The target was the delta subunit of a bacterial 2-oxoglutarate ferredoxin oxidoreductase. Its binding site was a phenylalanine-rich surface, formed mainly by helices and loops, with several charged side chains.

Target sequence: MARGTVQIVVERCKACGFCVEFCPTKVLELSSAFNSKGYHPPHAVNPDKCSGCDLCGMFCPDFAIYGFRMKEAKAEAAKPEDENSAPEEASSAS

Starting minibinder, 87 residues: GPLSNMSVEDALSDFFSDTIMPLIRKLRKSKSKKEKRRIAREIIRHTAYFVNYLLREASSESLRERIYLLGGKQFFMLYVIFPKELQ

Predicted structure:
């Protein structure tokens, strides 16, 4: 079960690659998609490996990615269709 | 100044991409330990200069606190990435 997740603010990313390079569990790769500025933001290719350590956020010079510890994954398996239930306060901090 | 029409995050992001990333690329191409150390110190000096510039531009205490927090994060990251060069 995944111990963490990442949240990506796609439009802030400038594709420096630090989050990919320094992720200790190799969760991330730069995607083939483009944001509106022409950069390739990262995406999780191994989401189950994420520990939620937030090293990706600590190394991001563009404030474009954050790592979070997950609540109990089994209790969250039936996520409401209507929600970003857990990280509501994190999304308002931006 | 830059804070009149952009967030602290955007200002630091633009500064990093415009000034710091070219220096990091130059550092990574260098074969000399002396040159790598020189460039790493230059990166720190530019970062300190820019953060102090933003602090002087700041119009409120909450803005100064945010600059201190986010600028400190950039310093932390640089010392972690270049530990040998910045010893």
């Amino acid at each position: 079960m995944a111990r963490g997740t990442v949240q990506i603010v796609v439009e802030r990313c400038k594709a420096c690659g630090f989050c990919v390079e320094f992720c200790p569990t190799k969760v991330l790769e730069l995607s083939s998609a483009f944001n509106s500025k022409g950069y390739h933001p990262p995406h999780a290719v191994n989401p189950d490996k994420c520990s939620g350590c937030d090293l990706c956020g600590m190394f991001c010079p563009d404030f474009a990615i954050y790592g979070f510890r997950m609540k109990e994954a089994k209790a969250e398996a039936a996520k409401p269709e209507d929600e970003n239930s857990a990280p509501e306060e994190a999304s308002s901090a931006s | 100044g830059p804070l009149s029409n952009m967030s602290v995050e955007d200002a630091l992001s633009d500064f990093f991409s415009d000034t710091i990333m070219p220096l990091i690329r130059k550092l990574r191409k260098s074969k000399s330990k002396k040159e790598k150390r020189r460039i790493a110190r230059e990166i720190i000096r530019h970062t300190a200069y820019f953060v102090n510039y933003l602090l002087r531009e700041a119009s409120s205490e909450s803005l100064r606190e945010r600059i201190y927090l986010l600028g400190g994060k950039q310093f932390f990251m640089l010392y972690v990435i270049f530990p040998k060069e910045l010893q």

Helices 1 and 3 of the binder covered the target's nonpolar Cys16, Phe18, Phe22, Met58, Phe59, Pro61 and Phe63, while helix 1 also met its charged Arg12, Lys14, Glu21 and Asp62. All structures were predicted, and effects on binding were computed from their interfaces rather than measured. Each design added mutations to the running best, initially the starting binder.

## Design 1: L12V and I81V

These mutations shortened two nonpolar binder residues: Leu12 in helix 1, which lay against target Phe63, and Ile81 in helix 3, which touched target Phe18 and Phe22. The design was a far poorer predicted binder and could not be placed reliably on the target. The valines may have been too short to fill the space beside these rings.

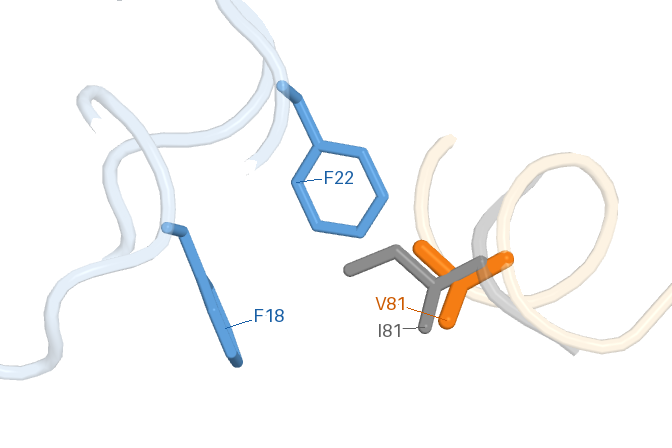
I81V near target Phe18 and Phe22, overlaid on the earlier pose, with the old side chain gray, the new one orange and target residues blue. Only one of the repeated predictions is pictured each time, with dashes for its possible hydrogen bonds; the text follows the consensus of the predictions, so the two can differ.

## Design 2: S13N, D14A, F16Y and R28M

In binder helix 1, Ser13 had hydrogen-bonded to target Lys14 and Asp62, and Phe16 had rested on target Phe18 and Pro61. Binder Asp14 and Arg28 had formed salt bridges with target Lys14 and Glu21, respectively. Replacing all four was predicted to be severely damaging, and no dependable pose emerged. Removing the paired charges and adding a hydroxyl at a nonpolar contact could both have contributed.

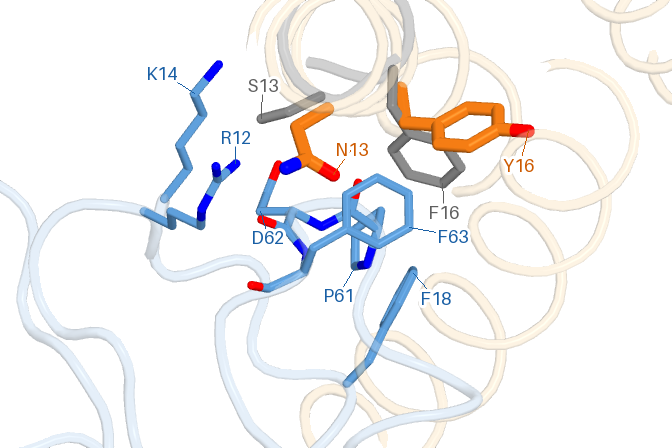
S13N and F16Y, overlaid on the earlier pose, near target Lys14, Phe18, Pro61 and Asp62.

## Design 3: E9R and D14T

Binder Glu9 had lain against target Arg12 and Phe63, while binder Asp14 had paired with target Lys14. Without these acids, the design was expected to be a much weaker binder. Its position was uncertain, plausibly because a more positive helix 1 suited the target's basic residues poorly.

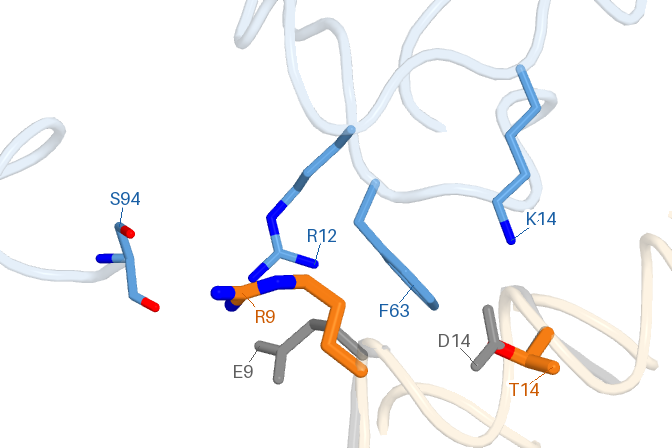
E9R and D14T, overlaid on the earlier pose, near target Arg12, Lys14 and Phe63.

## Design 4: L12S and K73W

Binder Leu12 had contacted target Phe63, and Lys73 in helix 3 had touched target Met58 and hydrogen-bonded to the backbone of target Gly57. The pair of mutations was predicted to be highly damaging. Ser12 only grazed target Phe63, and Trp73 kept the contact with target Met58 but not the hydrogen bond. Binder Phe76 also lost contact with that methionine. Serine was probably too small and polar for its aromatic partner, and tryptophan may have crowded its neighbor.

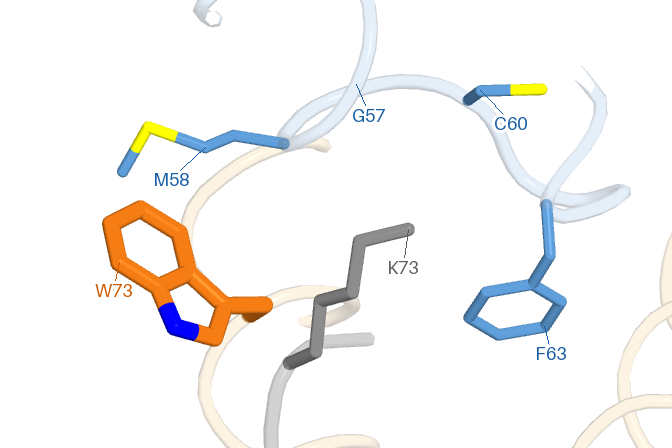
K73W beside target Gly57, Met58, Cys60 and Phe63.

## Design 5: N5H, I43M, F82I and E85A

These mutations replaced Ile43 in binder helix 2 and the loop residues Asn5, Phe82 and Glu85, none of which steadily touched the target. They were predicted to be tolerated, with no clear gain, and were not kept. The new residues made no steady contact either. Elsewhere, binder Phe76 reached target Phe59, and binder Val80 and Lys84 replaced Ile81 against target Phe22, an apparently neutral rearrangement.

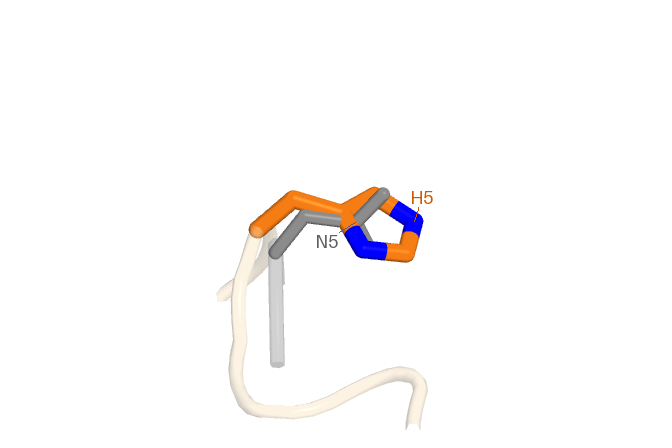
N5H, with no target residue close enough to be drawn.

## Design 6: S13Q, R28N, K73Y and F76G

Binder Ser13 had bonded to target Lys14 and Asp62, and binder Arg28 had paired with target Glu21. In helix 3, Lys73 and Phe76 had touched target Met58, the lysine also bonding to target Gly57. A far poorer predicted binder resulted, with no reliable pose. Lost polar interactions were one possible cause; another was glycine, which removed an aromatic side chain and tends to destabilize helices.

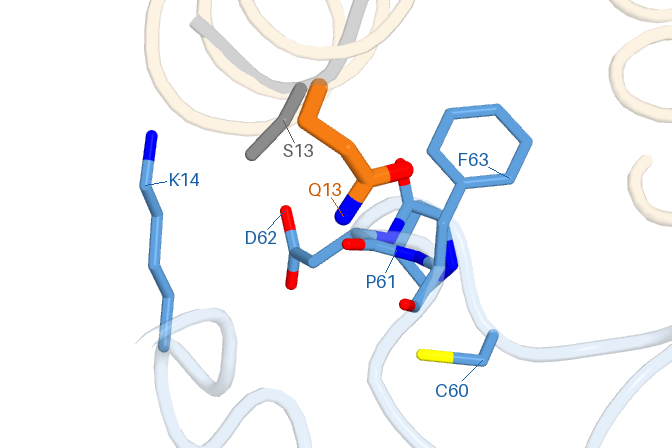
S13Q, overlaid on the earlier pose, near target Lys14, Pro61 and Asp62.

## Design 7: S13H and K73G

Binder Ser13, which linked target Lys14 and Asp62, was enlarged, while binder Lys73 lost the side chain that met target Gly57 and Met58. This design was expected to be a much weaker binder, and its placement was unresolved. Histidine may not have fitted the serine's space, although the glycine in helix 3 could also have been responsible.

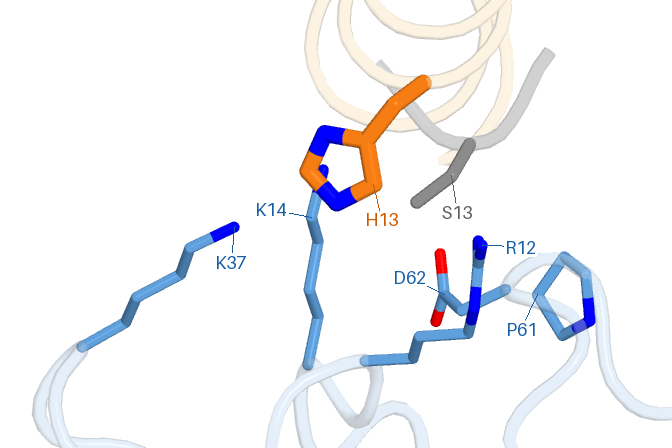
S13H, overlaid on the earlier pose, near target Arg12, Lys14, Pro61 and Asp62.

## Design 8: L12I and I81V

Binder Leu12, against target Phe63, became its isomer, and binder Ile81, against target Phe18 and Phe22, was again shortened. The result was a poorer predicted binder. Ile12 still touched target Phe63 and Val81 still touched target Phe22, but both Val81 and binder Met21 lost target Phe18. The setback was milder than in design 1, which differed only at position 12, suggesting that isoleucine's extra carbon served this aromatic contact better than valine.

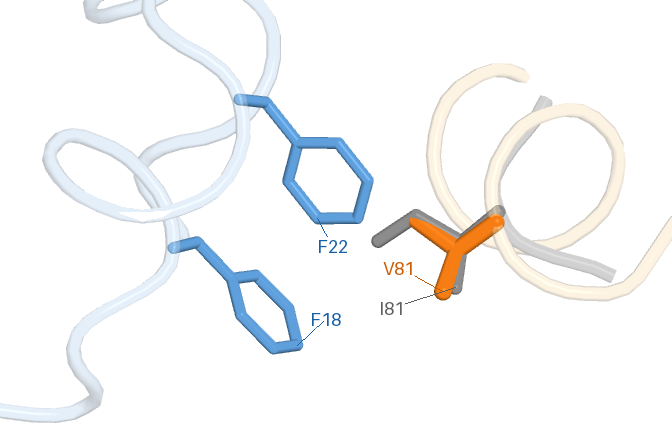
I81V beside target Phe18 and Phe22.

## Design 9: S13F and V80Y

Large rings replaced binder Ser13, the partner of target Lys14 and Asp62, and Val80, which met target Phe59 from helix 3. The combination was predicted to be strongly damaging and gave no trustworthy complex. Phenylalanine could not supply the serine's side-chain hydrogen bonds, and either ring may have been too bulky.

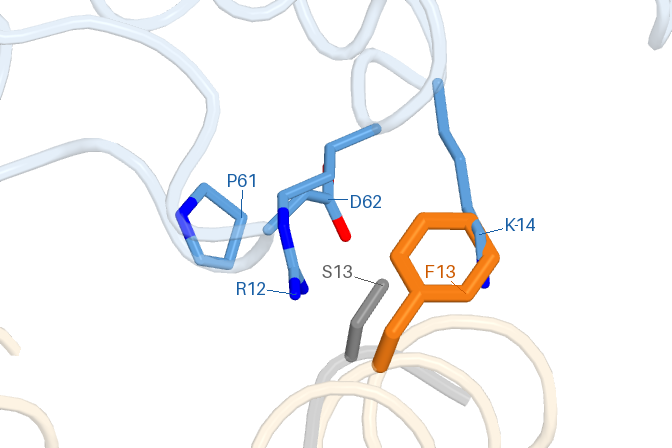
S13F, overlaid on the earlier pose, near target Arg12, Lys14, Pro61 and Asp62.

## Design 10: F16M and R66V

Binder Phe16 had spanned target Phe18 and Pro61, whereas Arg66 in helix 3 had no steady target contact. The mutations yielded a far poorer predicted binder. Met16 retained only target Pro61, and binder Met21 lost target Cys16. A flexible chain probably covered this patch less well than a flat ring, though an indirect effect of R66V could not be excluded.

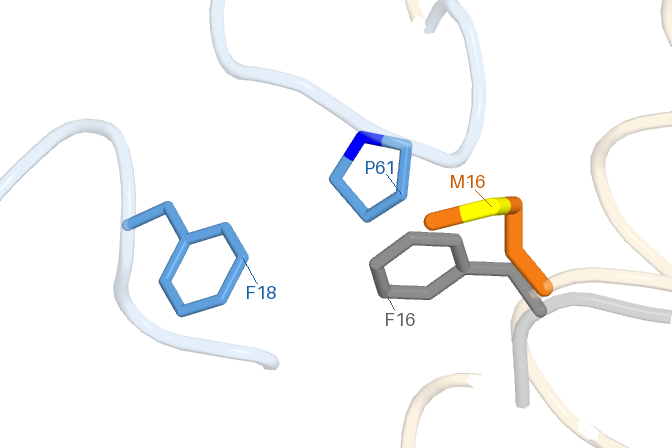
F16M beside target Phe18 and Pro61.

## Design 11: E9Y and S13N

In helix 1, Glu9 had touched target Arg12 and Phe63, and Ser13 had bonded to target Lys14 and Asp62. With both replaced, the design was expected to be a much weaker binder. No pose was reliable. Tyrosine removed a negative charge near the target arginine, and asparagine, although polar, may have been too long to reproduce the serine's bonds.

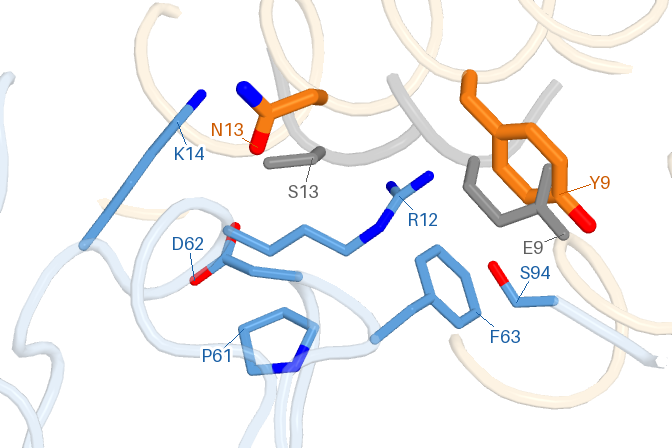
E9Y and S13N, overlaid on the earlier pose, near target Arg12, Lys14, Asp62 and Phe63.

## Design 12: F76Y and M77P

In binder helix 3, Phe76 had contacted target Met58, and Met77 had contacted target Phe18 and Phe59. The mutations were predicted to be tolerated but brought no advantage, so the running best stayed unchanged. Tyr76 touched target Met58 and Phe59, and Pro77 kept the methionine's partners. Proline usually strains a helix, but the preserved nonpolar packing may have limited the cost.

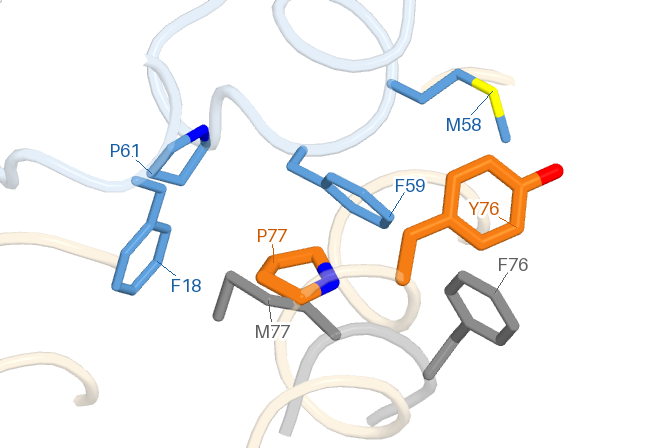
M77P and F76Y beside target Phe18, Met58, Phe59 and Pro61.

## Design 13: E9R, L12M, R28F and L70T

Binder Glu9, Leu12 and Leu70 had gathered around target Phe63 from helices 1 and 3, with Glu9 also touching target Arg12. Binder Arg28 had paired with target Glu21. Changing them was predicted to be severely damaging, and the binder could not be confidently positioned. As in design 3, Arg9 may have repelled target Arg12, here alongside the removal of a salt bridge and a smaller, more polar residue at position 70.

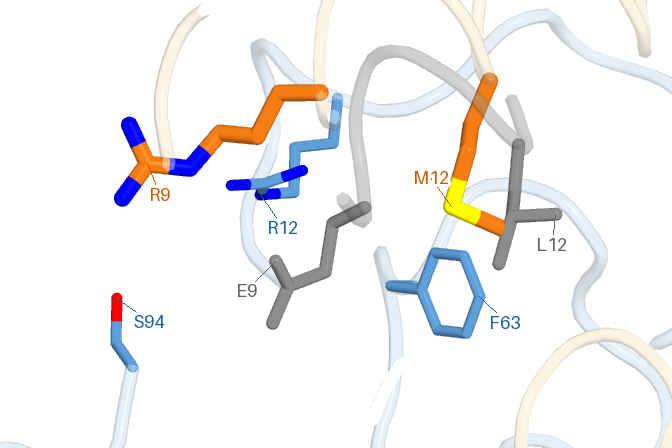
E9R and L12M, overlaid on the earlier pose, near target Arg12 and Phe63.

## Design 14: K26R and Q74H

Lys26 in binder helix 1 had no steady target contact, while Gln74 in helix 3 had hydrogen-bonded to the backbone of target Pro61. This design was a better predicted binder and became the running best, carrying both mutations forward. His74 kept the hydrogen bond and also lay against the proline, whereas Arg26 remained out of contact. A ring able to both bond and pack was the likelier explanation, although Q74H was not tried alone.

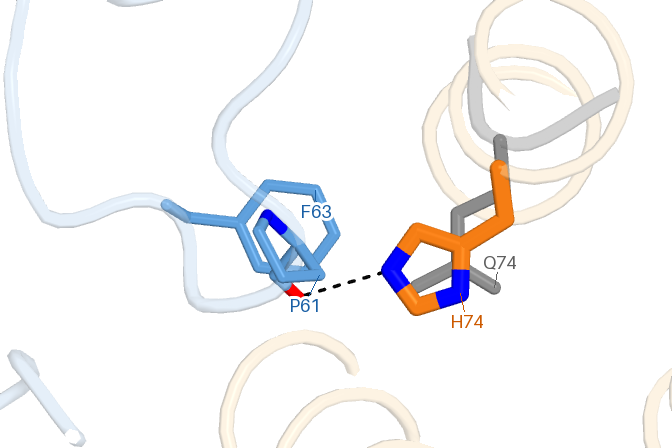
Q74H beside target Pro61 and Phe63.

## Design 15: E9N and F76L

Binder Glu9, beside target Arg12 and Phe63, became shorter and neutral, and binder Phe76, against target Met58, lost its ring. The design was expected to be a far weaker binder than the new running best, and its pose was uncertain. Reduced attraction to the target arginine or thinner coverage of the methionine could have been responsible.

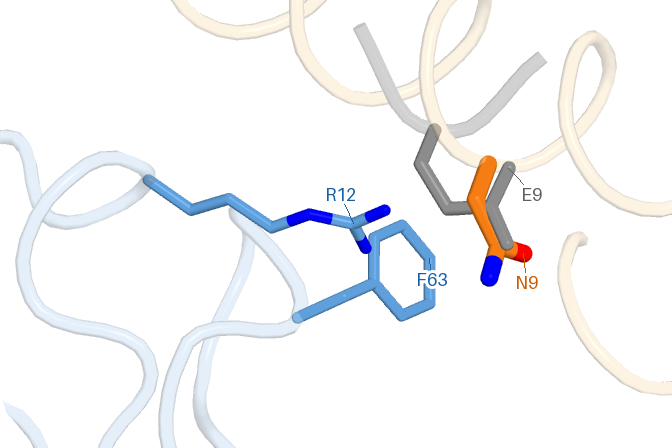
E9N beside target Arg12 and Phe63.

## Design 16: T19H, R25H, H46N and N52D

Thr19 and Arg25 lay in binder helix 1, and His46 and Asn52 in helix 2, all without steady target contacts. Their replacement was predicted to be advantageous, and all four mutations joined K26R and Q74H in the running best. None of the new residues consistently touched the target, so direct contacts did not explain the gain.

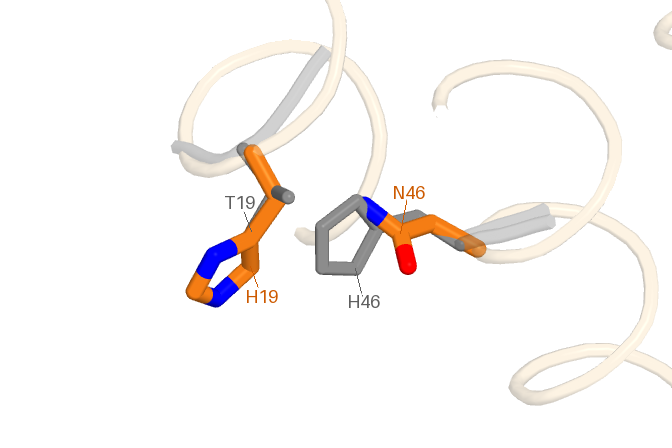
T19H and H46N, with no target residue close enough to be drawn.

## Design 17: L12N, L70P, K73M and F76P

In the running best, Leu12, Leu70 and now Lys73 rested on target Phe63, and Phe76 on target Met58. Mutating them produced a much poorer predicted binder. Asn12 and Pro70 still touched target Phe63, and Asn12 bonded to the backbone of target Pro61, but binder His74 lost its own bond there. Met73 only brushed target Met58, and Pro76 made no steady contact. Binder Val80 gained target Phe22, while binder Glu9 and Met21 lost target Arg12 and Phe18, respectively. One proline had been tolerated at position 77, but these two may have distorted helix 3.

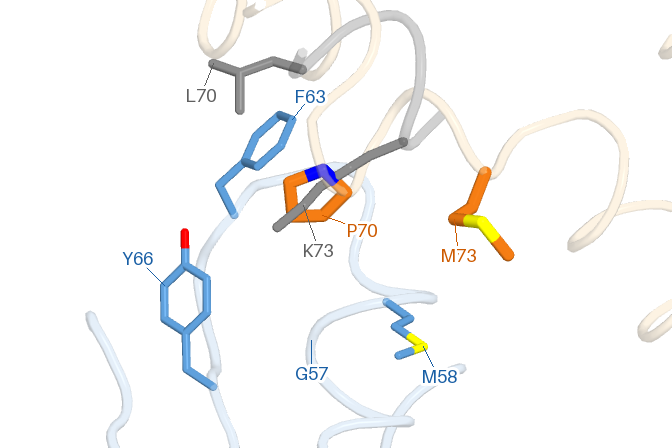
K73M and L70P beside target Gly57, Met58, Phe63 and Tyr66.

## Design 18: E9D, I24V, R28A and F76M

Along binder helix 1, Glu9 had touched target Arg12 and Phe63, Ile24 had met target Phe18, and Arg28 had paired with target Glu21. Binder Phe76 had covered target Met58. The design was expected to be a weaker binder. Asp9 kept only target Arg12, Val24 and Ala28 fell out of contact, and binder Met21 lost target Cys16, though Met76 still met target Met58. The shorter helix 1 side chains probably lacked the necessary reach.

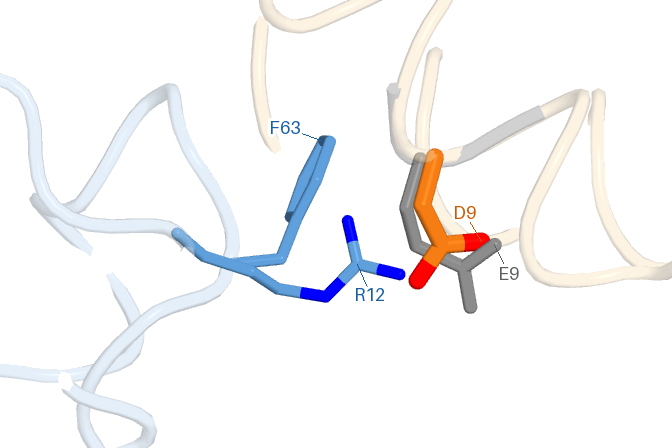
E9D beside target Arg12 and Phe63.

## Design 19: L12V, M21K, R28K and K73R

Binder Leu12 and Lys73 had contacted target Phe63, binder Met21 had covered target Cys16 and Phe18, and binder Arg28 had paired with target Glu21. The mutations were predicted to be highly damaging. Val12 and Arg73 still touched target Phe63, and Arg73 added target Met58 and a hydrogen bond to the backbone of target Cys60. Lys21, however, exchanged its packing for a bond to the backbone of target Lys14, and Lys28 formed no salt bridge. Binder His74 lost its bond to target Pro61, binder Met77 left that proline, and binder Ile81 left target Phe59. The new hydrogen bonds apparently could not offset these losses.

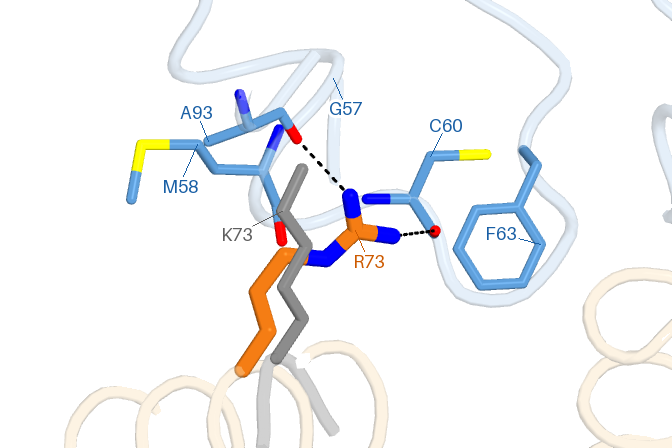
K73R near target Gly57, Met58, Cys60 and Phe63, with the old binder overlaid on the new pose.

## The final design

Design 16 was the best overall, carrying T19H, R25H, K26R, H46N, N52D and Q74H. It was expected to be a far stronger binder than the starting design, and its interface was predicted with confidence.

Final sequence: GPLSNMSVEDALSDFFSDHIMPLIHRLRKSKSKKEKRRIAREIIRNTAYFVDYLLREASSESLRERIYLLGGKHFFMLYVIFPKELQ

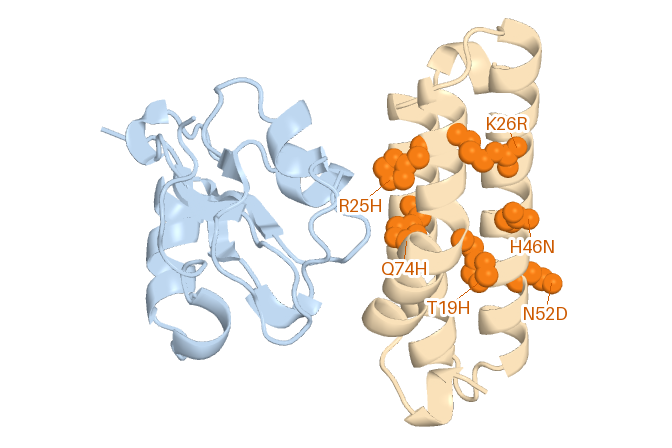
The final complex, with the target pale blue, the binder pale orange and side chains that differ from the start shown as orange spheres.

## What the predictions favored

Because mutations always came in groups, preferences at single positions remained inferences. The predictions favored a broad nonpolar face on helices 1 and 3. Binder Leu12, Leu70 and Lys73 covered target Phe63, while binder Phe16, Met21, Ile24, Met77 and Ile81 surrounded target Phe18. Binder Phe76, Val80 and Ile81 extended this face over target Met58, Phe59 and Phe22. Aromatic side chains appeared to suit positions 16 and 76, and histidine at position 74 offered both packing and a backbone hydrogen bond to target Pro61.

The favored polar arrangement placed binder Glu9 and Asp10 beside target Arg12, binder Asp14 and Ser17 beside target Lys14, and binder Arg28 opposite target Glu21. The binder's small Ser13 linked target Lys14 and Asp62, and every design that enlarged it was a far poorer predicted binder.

Designs that changed only residues outside the interface were predicted to be tolerated or advantageous. Within it, the predictions argued against removing the helix 1 acids, replacing Ser13 or Arg28, introducing charge at position 21, and shortening the side chains that met target Phe18 and Phe63 so far that they lost contact.